The site on this SnoaL-like domain-containing protein from Alphaproteobacteria set oily and aromatic side chains among amides and charged groups, so a binder had to bury the former without stranding the latter. All structures and binding outcomes here were computed, and none came from an assay.

Target: MSTPNSATISAFIHAQVQAWNQRDKKAFLAAYRKIAPGKLTIEYVGRSAPADGWAVLEQMWENTNAIVDIEEVLLSVNGSEAACHNINHMPSRDLKIHTVELYAFDGDDVNVRYFINNN

Starting 67-residue minibinder: MTEEEMIKKAAEFLIKVAKKRGIPVEKVILKDLEEEWDGEITEEEIETIIIYMQFGIKLIYEEVKKQ

Computed backbone of the complex, before any changes:
């Protein structure tokens, strides 16, 4: 598969957030499978080395999806890269965790880097 | 509180909840922890636990093995 265009990248970002908020694990993983049929790598900058993104997505889902909602604040897509600012809400505690997420798309492969507050 | 101290507190809370519910530590999810937040845990500690449960759980599991 060739590197996805900006419309495809935007659709992916929105679809995976929508699936997360709808508690639809199948749709969530399918969005990633569609955009990353090759290798998916995810890094929590400052907290982990880059790792197998499929294992990271599974753990993220299983640990937090039930009570965390995601608000998309800003998405910027340029060429084969995307940067987004999301807010992870835990409504039961009125808590907000801000992330900046950098996506790099290279053919079938996707690399994701999460930046989170180091408090 | 240092990151190391935060990871230790998160691991301790994870173990406590796992034991109370009779499940393996690896089966404890954020919802389980949220249901057991009994006012003894500070808001800073809650935020830290959420961050590590979502974005750094491997560090917590490594700490659990030490304890």
């Amino acid at each position: 598969m060739s590197t996805p265009n900006s419309a495809t990248i935007s659709a992916f970002i929105h679809a995976q957030v929508q699936a997360w908020n709808q508690r639809d694990k199948k749709a969530f993983l399918a969005a990633y499978r569609k955009i990353a049929p090759g290798k998916l790598t995810i890094e929590y900058v400052g907290r982990s080395a880059p790792a197998d993104g499929w294992a990271v997505l599974e753990q993220m889902w299983e640990n937090t999806n039930a009570i965390v909602d995601i608000e998309e604040v800003l998405l910027s897509v340029n060429g084969s890269e995307a940067a987004c600012h999301n807010i992870n809400h835990m409504p039961s505690r009125d808590l907000k965790i801000h992330t900046v997420e950098l996506y790099a798309f290279d053919g079938d492969d996707v690399n994701v880097r999460y930046f989170i507050n180091n408090n | 509180m240092t990151e190391e101290e935060m990871i230790k507190k998160a691991a301790e809370f994870l173990i406590k909840v796992a034991k109370k519910r009779g499940i393996p530590v690896e089966k404890v999810i954020l919802k389980d922890l949220e249901e057991e937040w009994d006012g003894e845990i500070t808001e800073e500690e809650i935020e830290t636990i959420i961050i590590y449960m979502q974005f750094g759980i491997k560090l917590i599991y490594e700490e659990v093995k030490k304890q």

The starting design had no reliable pose. Each candidate was compared with the best design so far, the parent sequence. Replaced residues are the binder's, and their contact partners are the target's.

The first candidate, L30D+I50A, changed helices 2 and 3, where neither residue had dependable contacts. For binding the target, it was predicted to be detrimental. The pose stayed uncertain, leaving no contacts to explain the result.

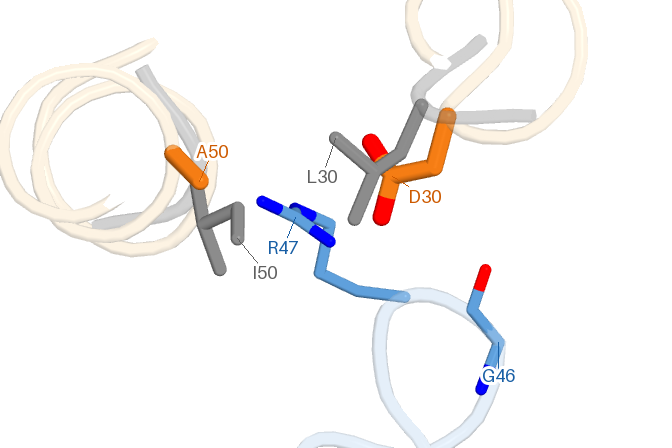
L30D+I50A near target Gly46 and Arg47, with the parent overlaid on the new pose (old side chains gray, new ones orange, target residues blue). The close-ups each come from a single predicted structure, whose polar contacts are dashed; the text follows the consensus of the predictions, so the two can differ.

E3I+I46L altered helices 1 and 3, again with no known partners. Under this variant, the modelled interaction was disfavoured. The binder still found no definite placement, and the cause was unclear.

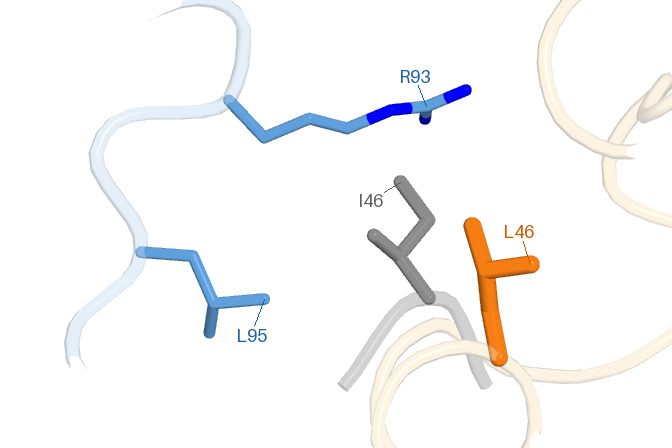
I46L near target Arg93 and Leu95.

E34D+I57P shortened an acid in helix 2 and put proline in helix 4, at positions without established contacts. Judged against the parent sequence, it conferred greatly improved predicted binding and was carried forward. A pose emerged in which Asp34 packed against Ile67 and Met90, hydrogen-bonded to Ser92, and held Arg93 by a salt bridge and a backbone hydrogen bond. Pro57 rested on Gln59. The short acid plausibly suited this polar loop, though neither replacement was tried alone.

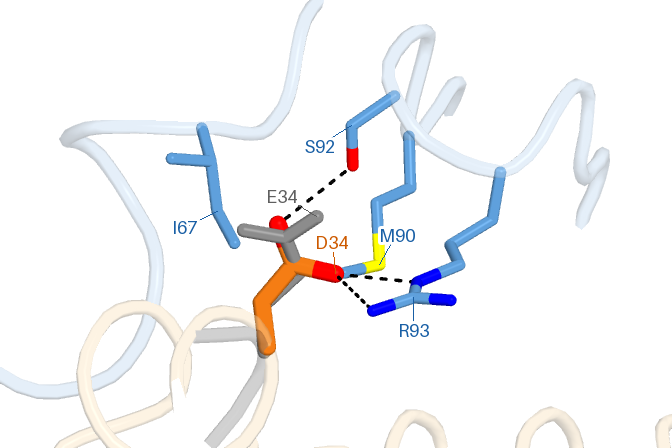
E34D with target Ile67, Met90, Ser92 and Arg93.

D34Y+L59M exchanged that well-connected aspartate and a helix 4 leucine that grazed Arg47. As far as predicted binding went, it was severely detrimental. The pose became unreliable, perhaps because a bulky, neutral tyrosine could not pair with Arg93.

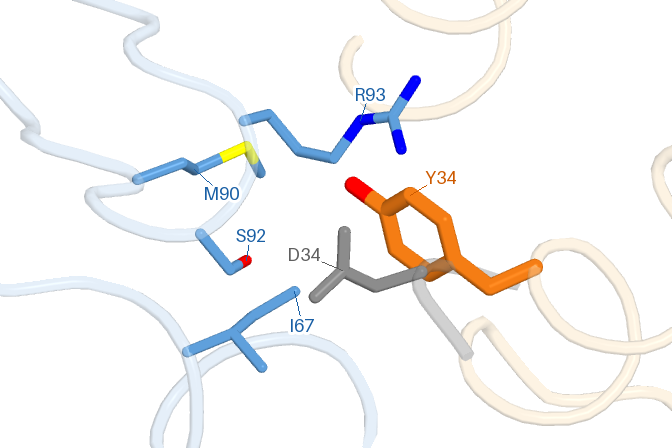
D34Y with target Ile67, Met90, Ser92 and Arg93.

D34L+I50T changed the same aspartate along with Ile50, which lay on Met90, Leu95 and Ile97. The computed interaction was disfavoured. Leu34 touched Ile67 and Arg93 and kept the backbone hydrogen bond, but lost the salt bridge and the Ser92 bond. The smaller, polar Thr50 reached only Met90. Either loss could have mattered.

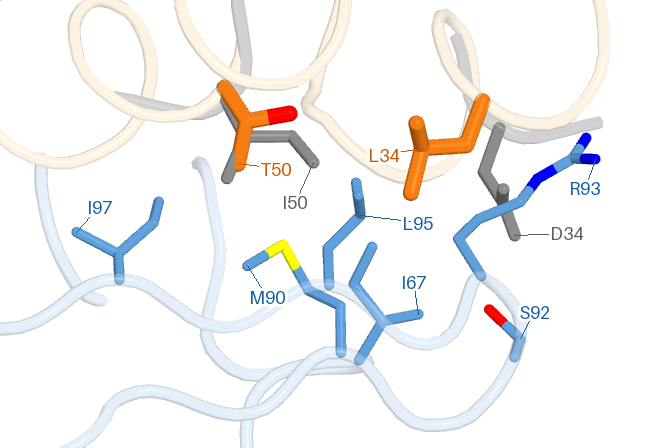
D34L+I50T with target Ile67, Met90, Ser92, Arg93, Leu95 and Ile97.

E43D shortened a helix 3 acid that had no steady partner. It conferred essentially no change in predicted binding and was not kept. Asp43 also lacked a partner and preserved the charge, which probably explained the indifference.

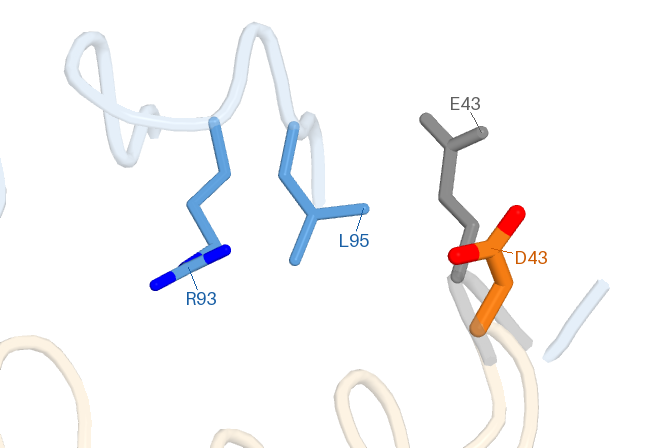
E43D near target Arg93 and Leu95.

Q54A trimmed a helix 3 glutamine that packed against Thr64 and hydrogen-bonded to Asn88. On its own it was predicted to be beneficial, and it joined the parent sequence. Ala54 only brushed Tyr44, Asn63 and Thr64. Binder Leu30 left Met90 and gained packing and a backbone hydrogen bond with Asn63, Asp34 shifted its packing from Ile67 to Arg93, and Ile50 lost Ile97. Removing a buried amide may have let the binder settle more comfortably, even at the price of a hydrogen bond.

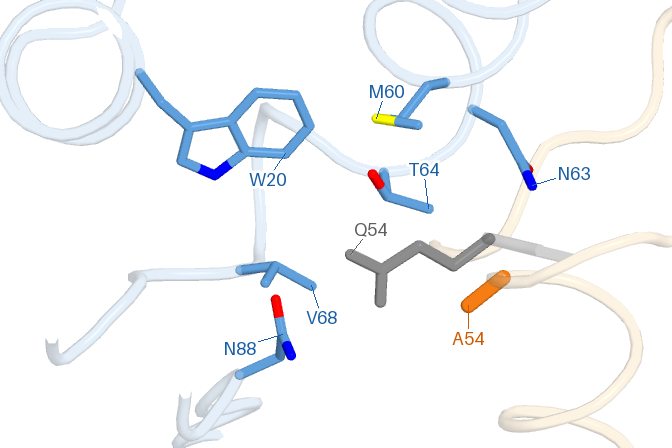
Q54A with target Trp20, Met60, Asn63, Thr64, Val68 and Asn88.

V28Q+G56W enlarged two loop residues, a valine lightly touching Asn63 and a glycine skimming Tyr44 and Arg47. The modelled interaction was strongly disfavoured, and no dependable pose remained. Tryptophan may have lacked room, or the turn may have needed glycine's flexibility, but Gln28 could also have contributed.

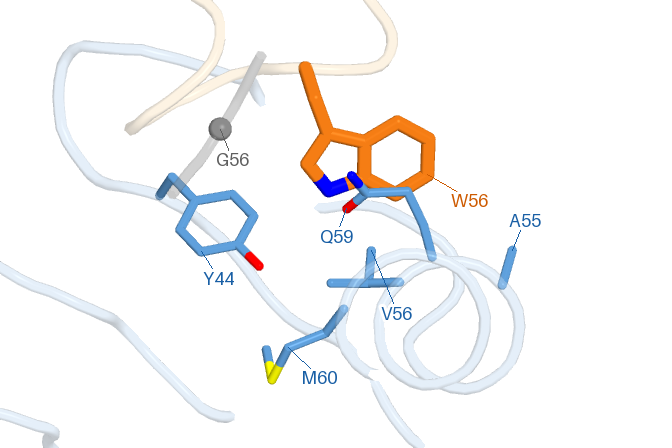
G56W overlaid on the parent's pose, with target Tyr44, Ala55, Val56, Gln59 and Met60.

E47I+F55Y changed helix 3 Glu47, which lay on Leu95, and loop residue Phe55. That ring nestled among Tyr44, Asn88, Ile97, Thr99, Tyr114 and Ile116, with a backbone hydrogen bond to Arg47. Against the parent sequence, the pair conferred diminished predicted binding. The pose shifted: Ile47 met Ile97, Tyr55 touched only Tyr44 and Ser48, and binder Leu30 lost Asn63. The added hydroxyl may have fitted the pocket poorly.

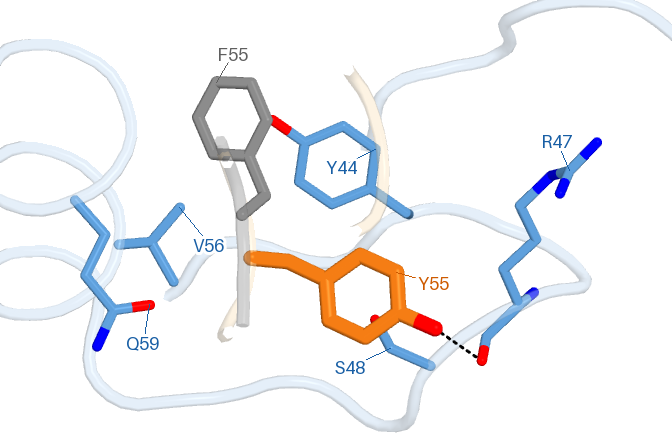
F55Y with target Tyr44, Arg47, Ser48, Val56 and Gln59, the parent overlaid on the new pose.

E47D+M53Q revisited the glutamate on Leu95 and changed a helix 3 methionine that had a backbone hydrogen bond with Asn63. For predicted binding it was beneficial, and both replacements were retained. Asp47 kept Leu95 and added a salt bridge to Arg93, while Gln53 preserved the backbone bond. The new charge pair was a likely contributor, though it was not isolated.

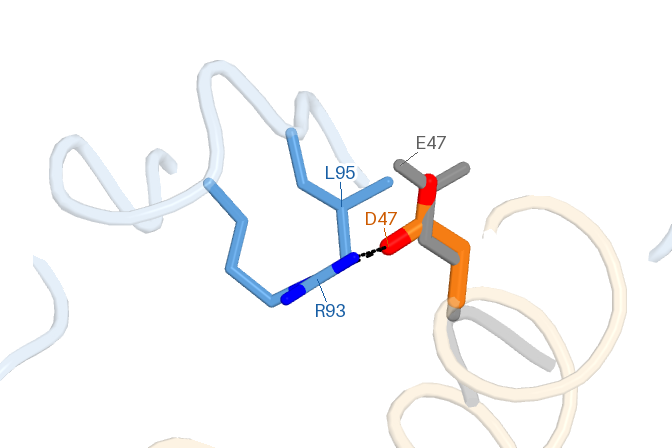
E47D with target Arg93 and Leu95.

D34Q+L59W replaced the aspartate engaging Met90, Ser92 and Arg93, and the leucine now resting on Arg47. Under this variant, the computed interaction was heavily disfavoured. The binder lost its defined placement. Glutamine offered hydrogen bonds but no charge, again suggesting a need for the acid, although the large tryptophan might also have interfered.

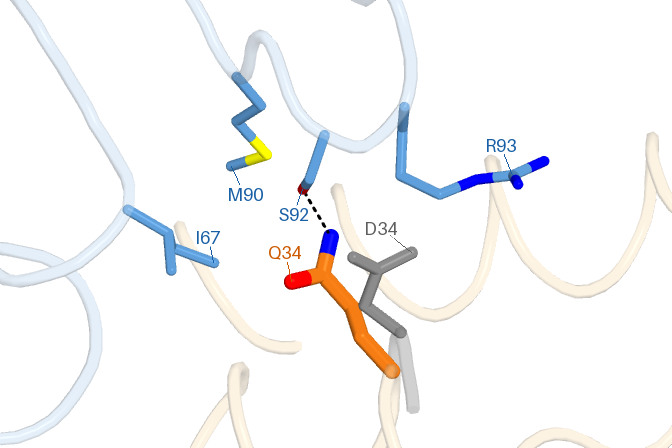
D34Q with target Ile67, Met90, Ser92 and Arg93.

K31L+I46L changed a helix 2 lysine on Ile67 and a helix 3 isoleucine on Arg93. It conferred no appreciable change in predicted binding, so the parent sequence stood. Both leucines kept those partners, suggesting that generic aliphatic packing sufficed. At Arg93, binder Glu43 gained a salt bridge while Trp37 lost contact.

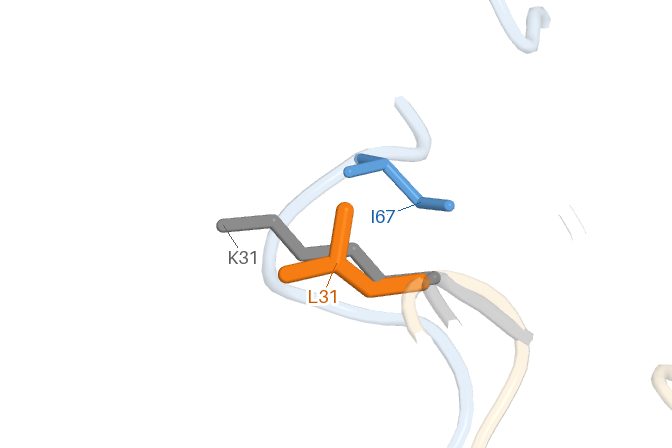
K31L with target Ile67.

L30F enlarged a helix 2 leucine that packed against Thr64, Ile67 and Met90 and made backbone hydrogen bonds with Asn63. This single replacement was predicted to be highly detrimental. Phe30 touched Ile67 and Arg93 but lost Thr64, Met90 and the backbone-to-backbone bond. Binder Lys31 lost Ile67, and Asp34 lost Met90 and Ser92. The ring was probably too bulky and displaced its helix, which new contacts elsewhere did not offset.

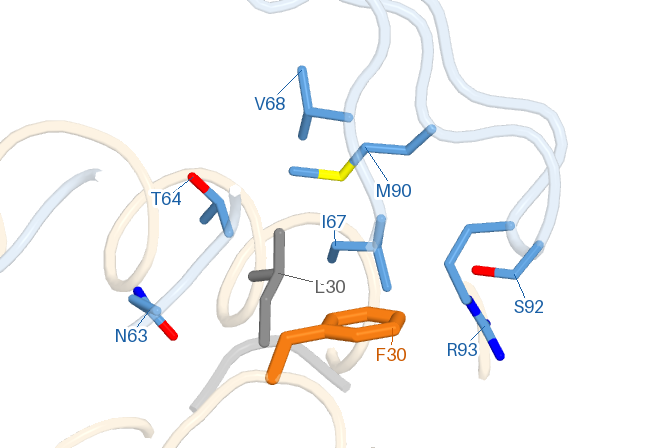
L30F with target Asn63, Thr64, Ile67, Val68, Met90, Ser92 and Arg93.

W37Y reduced a loop aromatic that leaned on Arg93. The modelled interaction was about unaffected, and the replacement was left out. Tyr37 scarcely reached Arg93, while binder Glu43 formed a salt bridge to it and Gln53 gained a hydrogen bond to Asn63. The tryptophan contact seemed dispensable, or else was compensated.

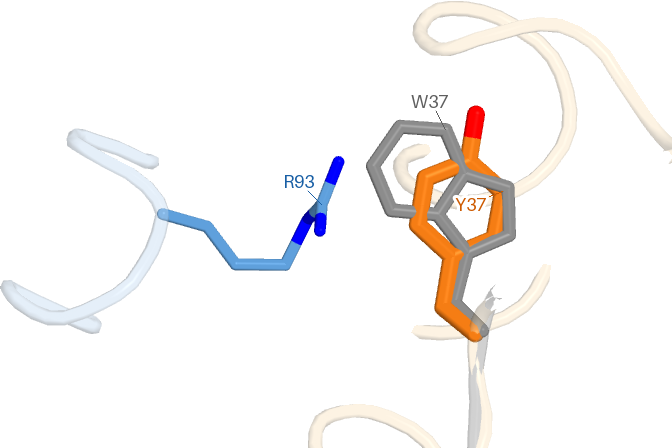
W37Y with target Arg93.

I29T+K58E changed a loop isoleucine lying on Glu62 and Asn63, and a helix 4 lysine at the fringe of Arg47. Judged against the parent sequence, it conferred improved predicted binding and was adopted. Thr29 kept only Asn63, Glu58 packed against Ser48, and binder Tyr61 gained a hydrogen bond to Gln59. Threonine may have suited its polar surroundings, and the charge reversal may have eased repulsion from Arg47, though no salt bridge formed there. Their shares were not separated.

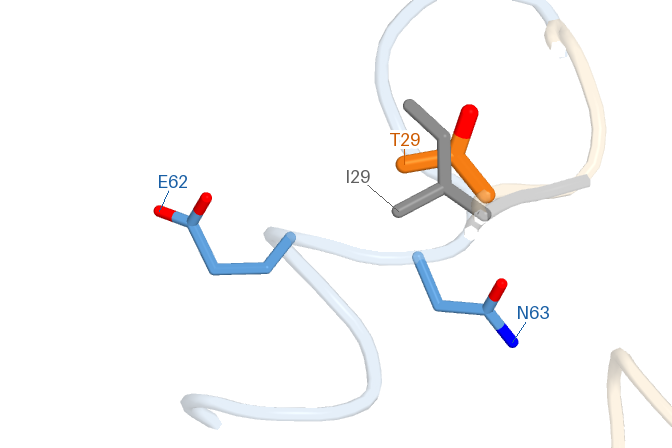
I29T with target Glu62 and Asn63.

E43D+Y61K altered the glutamate, by now paired with Arg93, and the helix 4 tyrosine bonded to Gln59. For predicted binding it was roughly neutral and was not kept. Asp43 maintained the salt bridge, whereas Lys61 hardly reached Gln59, so the tyrosine's bond appeared to add little.

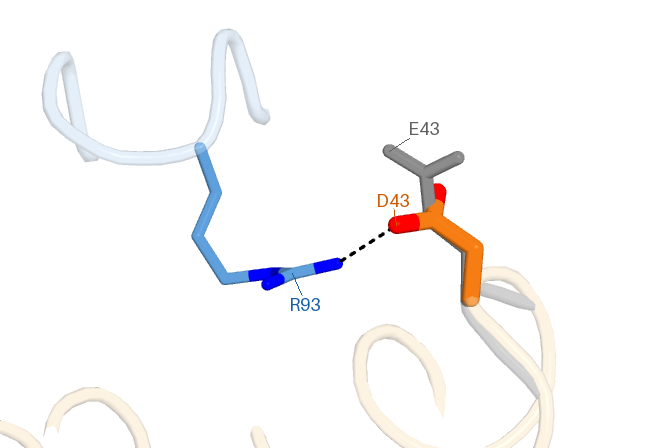
E43D with target Arg93.

Y52F+F55Y removed a hydroxyl from helix 3 Tyr52, which lay on Arg47, and added one to the pocket-filling Phe55. The computed interaction was strongly disfavoured. Phe52 moved to Asn118. Tyr55 stayed in the pocket and hydrogen-bonded to Asn88, but lost Thr99 and Tyr114. The pocket again seemed to prefer a plain ring, although Tyr55 was never tried alone.

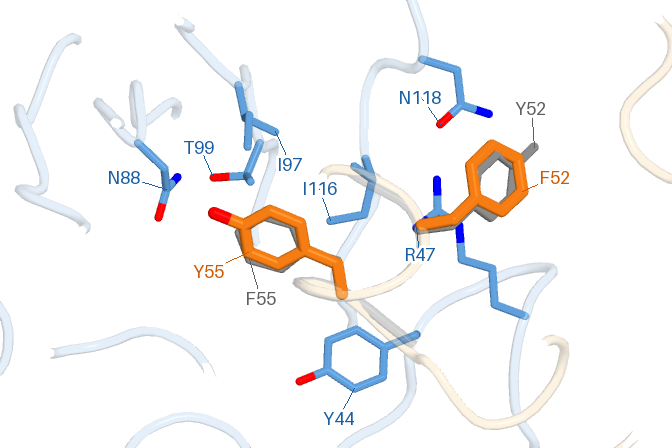
Y52F+F55Y with target Tyr44, Arg47, Asn88, Ile97, Thr99, Ile116 and Asn118.

E12K+E43D reversed a helix 1 charge that had no stable partner and shortened the acid paired with Arg93. It conferred diminished predicted binding. Lys12 made no steady contact, Asp43 kept the salt bridge, and binder Tyr52 gained Asn118, so the contacts did not explain the decline. The earlier neutrality of E43D pointed tentatively to Lys12, perhaps acting through overall charge.

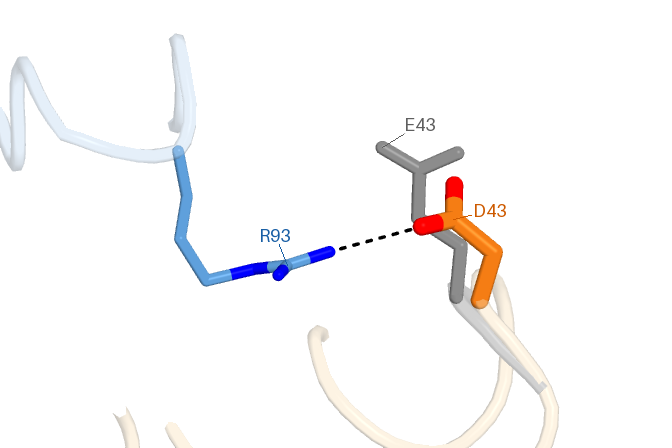
E43D with target Arg93.

T29S+L30R changed the threonine on Asn63 and the leucine that packed against Thr64 and Ile67 while bonding to Asn63 through its backbone. It was predicted to be severely detrimental, and no trustworthy pose survived. A long, charged arginine probably fitted badly in this snug spot near Arg93, though Ser29 may have shared the cost.

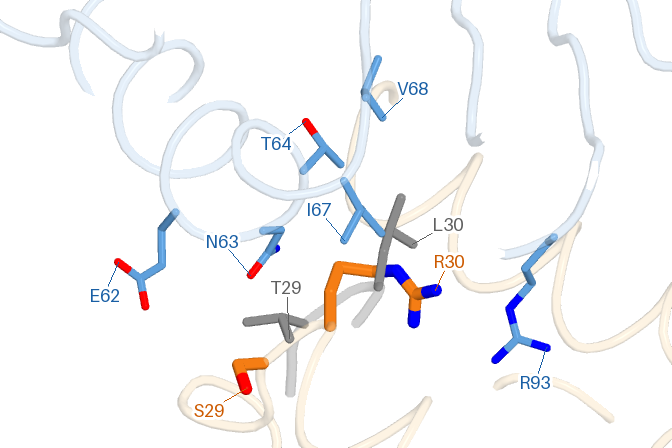
T29S+L30R with target Glu62, Asn63, Thr64, Ile67, Val68 and Arg93.

The best design carried I29T+E34D+E47D+M53Q+Q54A+I57P+K58E. Its predicted binding was far better than that of the start, and its interface was modelled with confidence.

Final sequence: MTEEEMIKKAAEFLIKVAKKRGIPVEKVTLKDLDEEWDGEITEEEIDTIIIYQAFGPELIYEEVKKQ

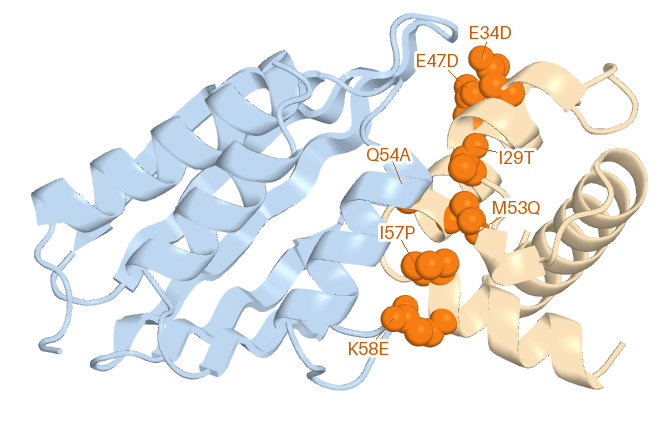
The final complex, with the target pale blue, the binder pale orange and the side chains that differ from the start as orange spheres.

For this target, the predictions favoured acids around Arg93, chiefly binder Asp34, which also bonded to Ser92, supported by Asp47 and either acid at 43. They favoured Phe55 in the pocket lined by target Tyr44, Ile97 and Tyr114, Leu30 against Thr64 and Ile67 with its backbone bonded to Asn63, and Ile50 and Ile51 over Met90, Leu95 and Ile97. Alanine was preferred to glutamine at 54. Threonine at 29 and glutamate at 58 helped as a pair, while positions 31, 37, 46 and 61 tolerated the changes tried.

The predictions argued most directly against an aromatic ring at 30. On the evidence of paired replacements, they also disfavoured arginine at 30, an uncharged residue at 34, tyrosine at 55 and tryptophan at 56.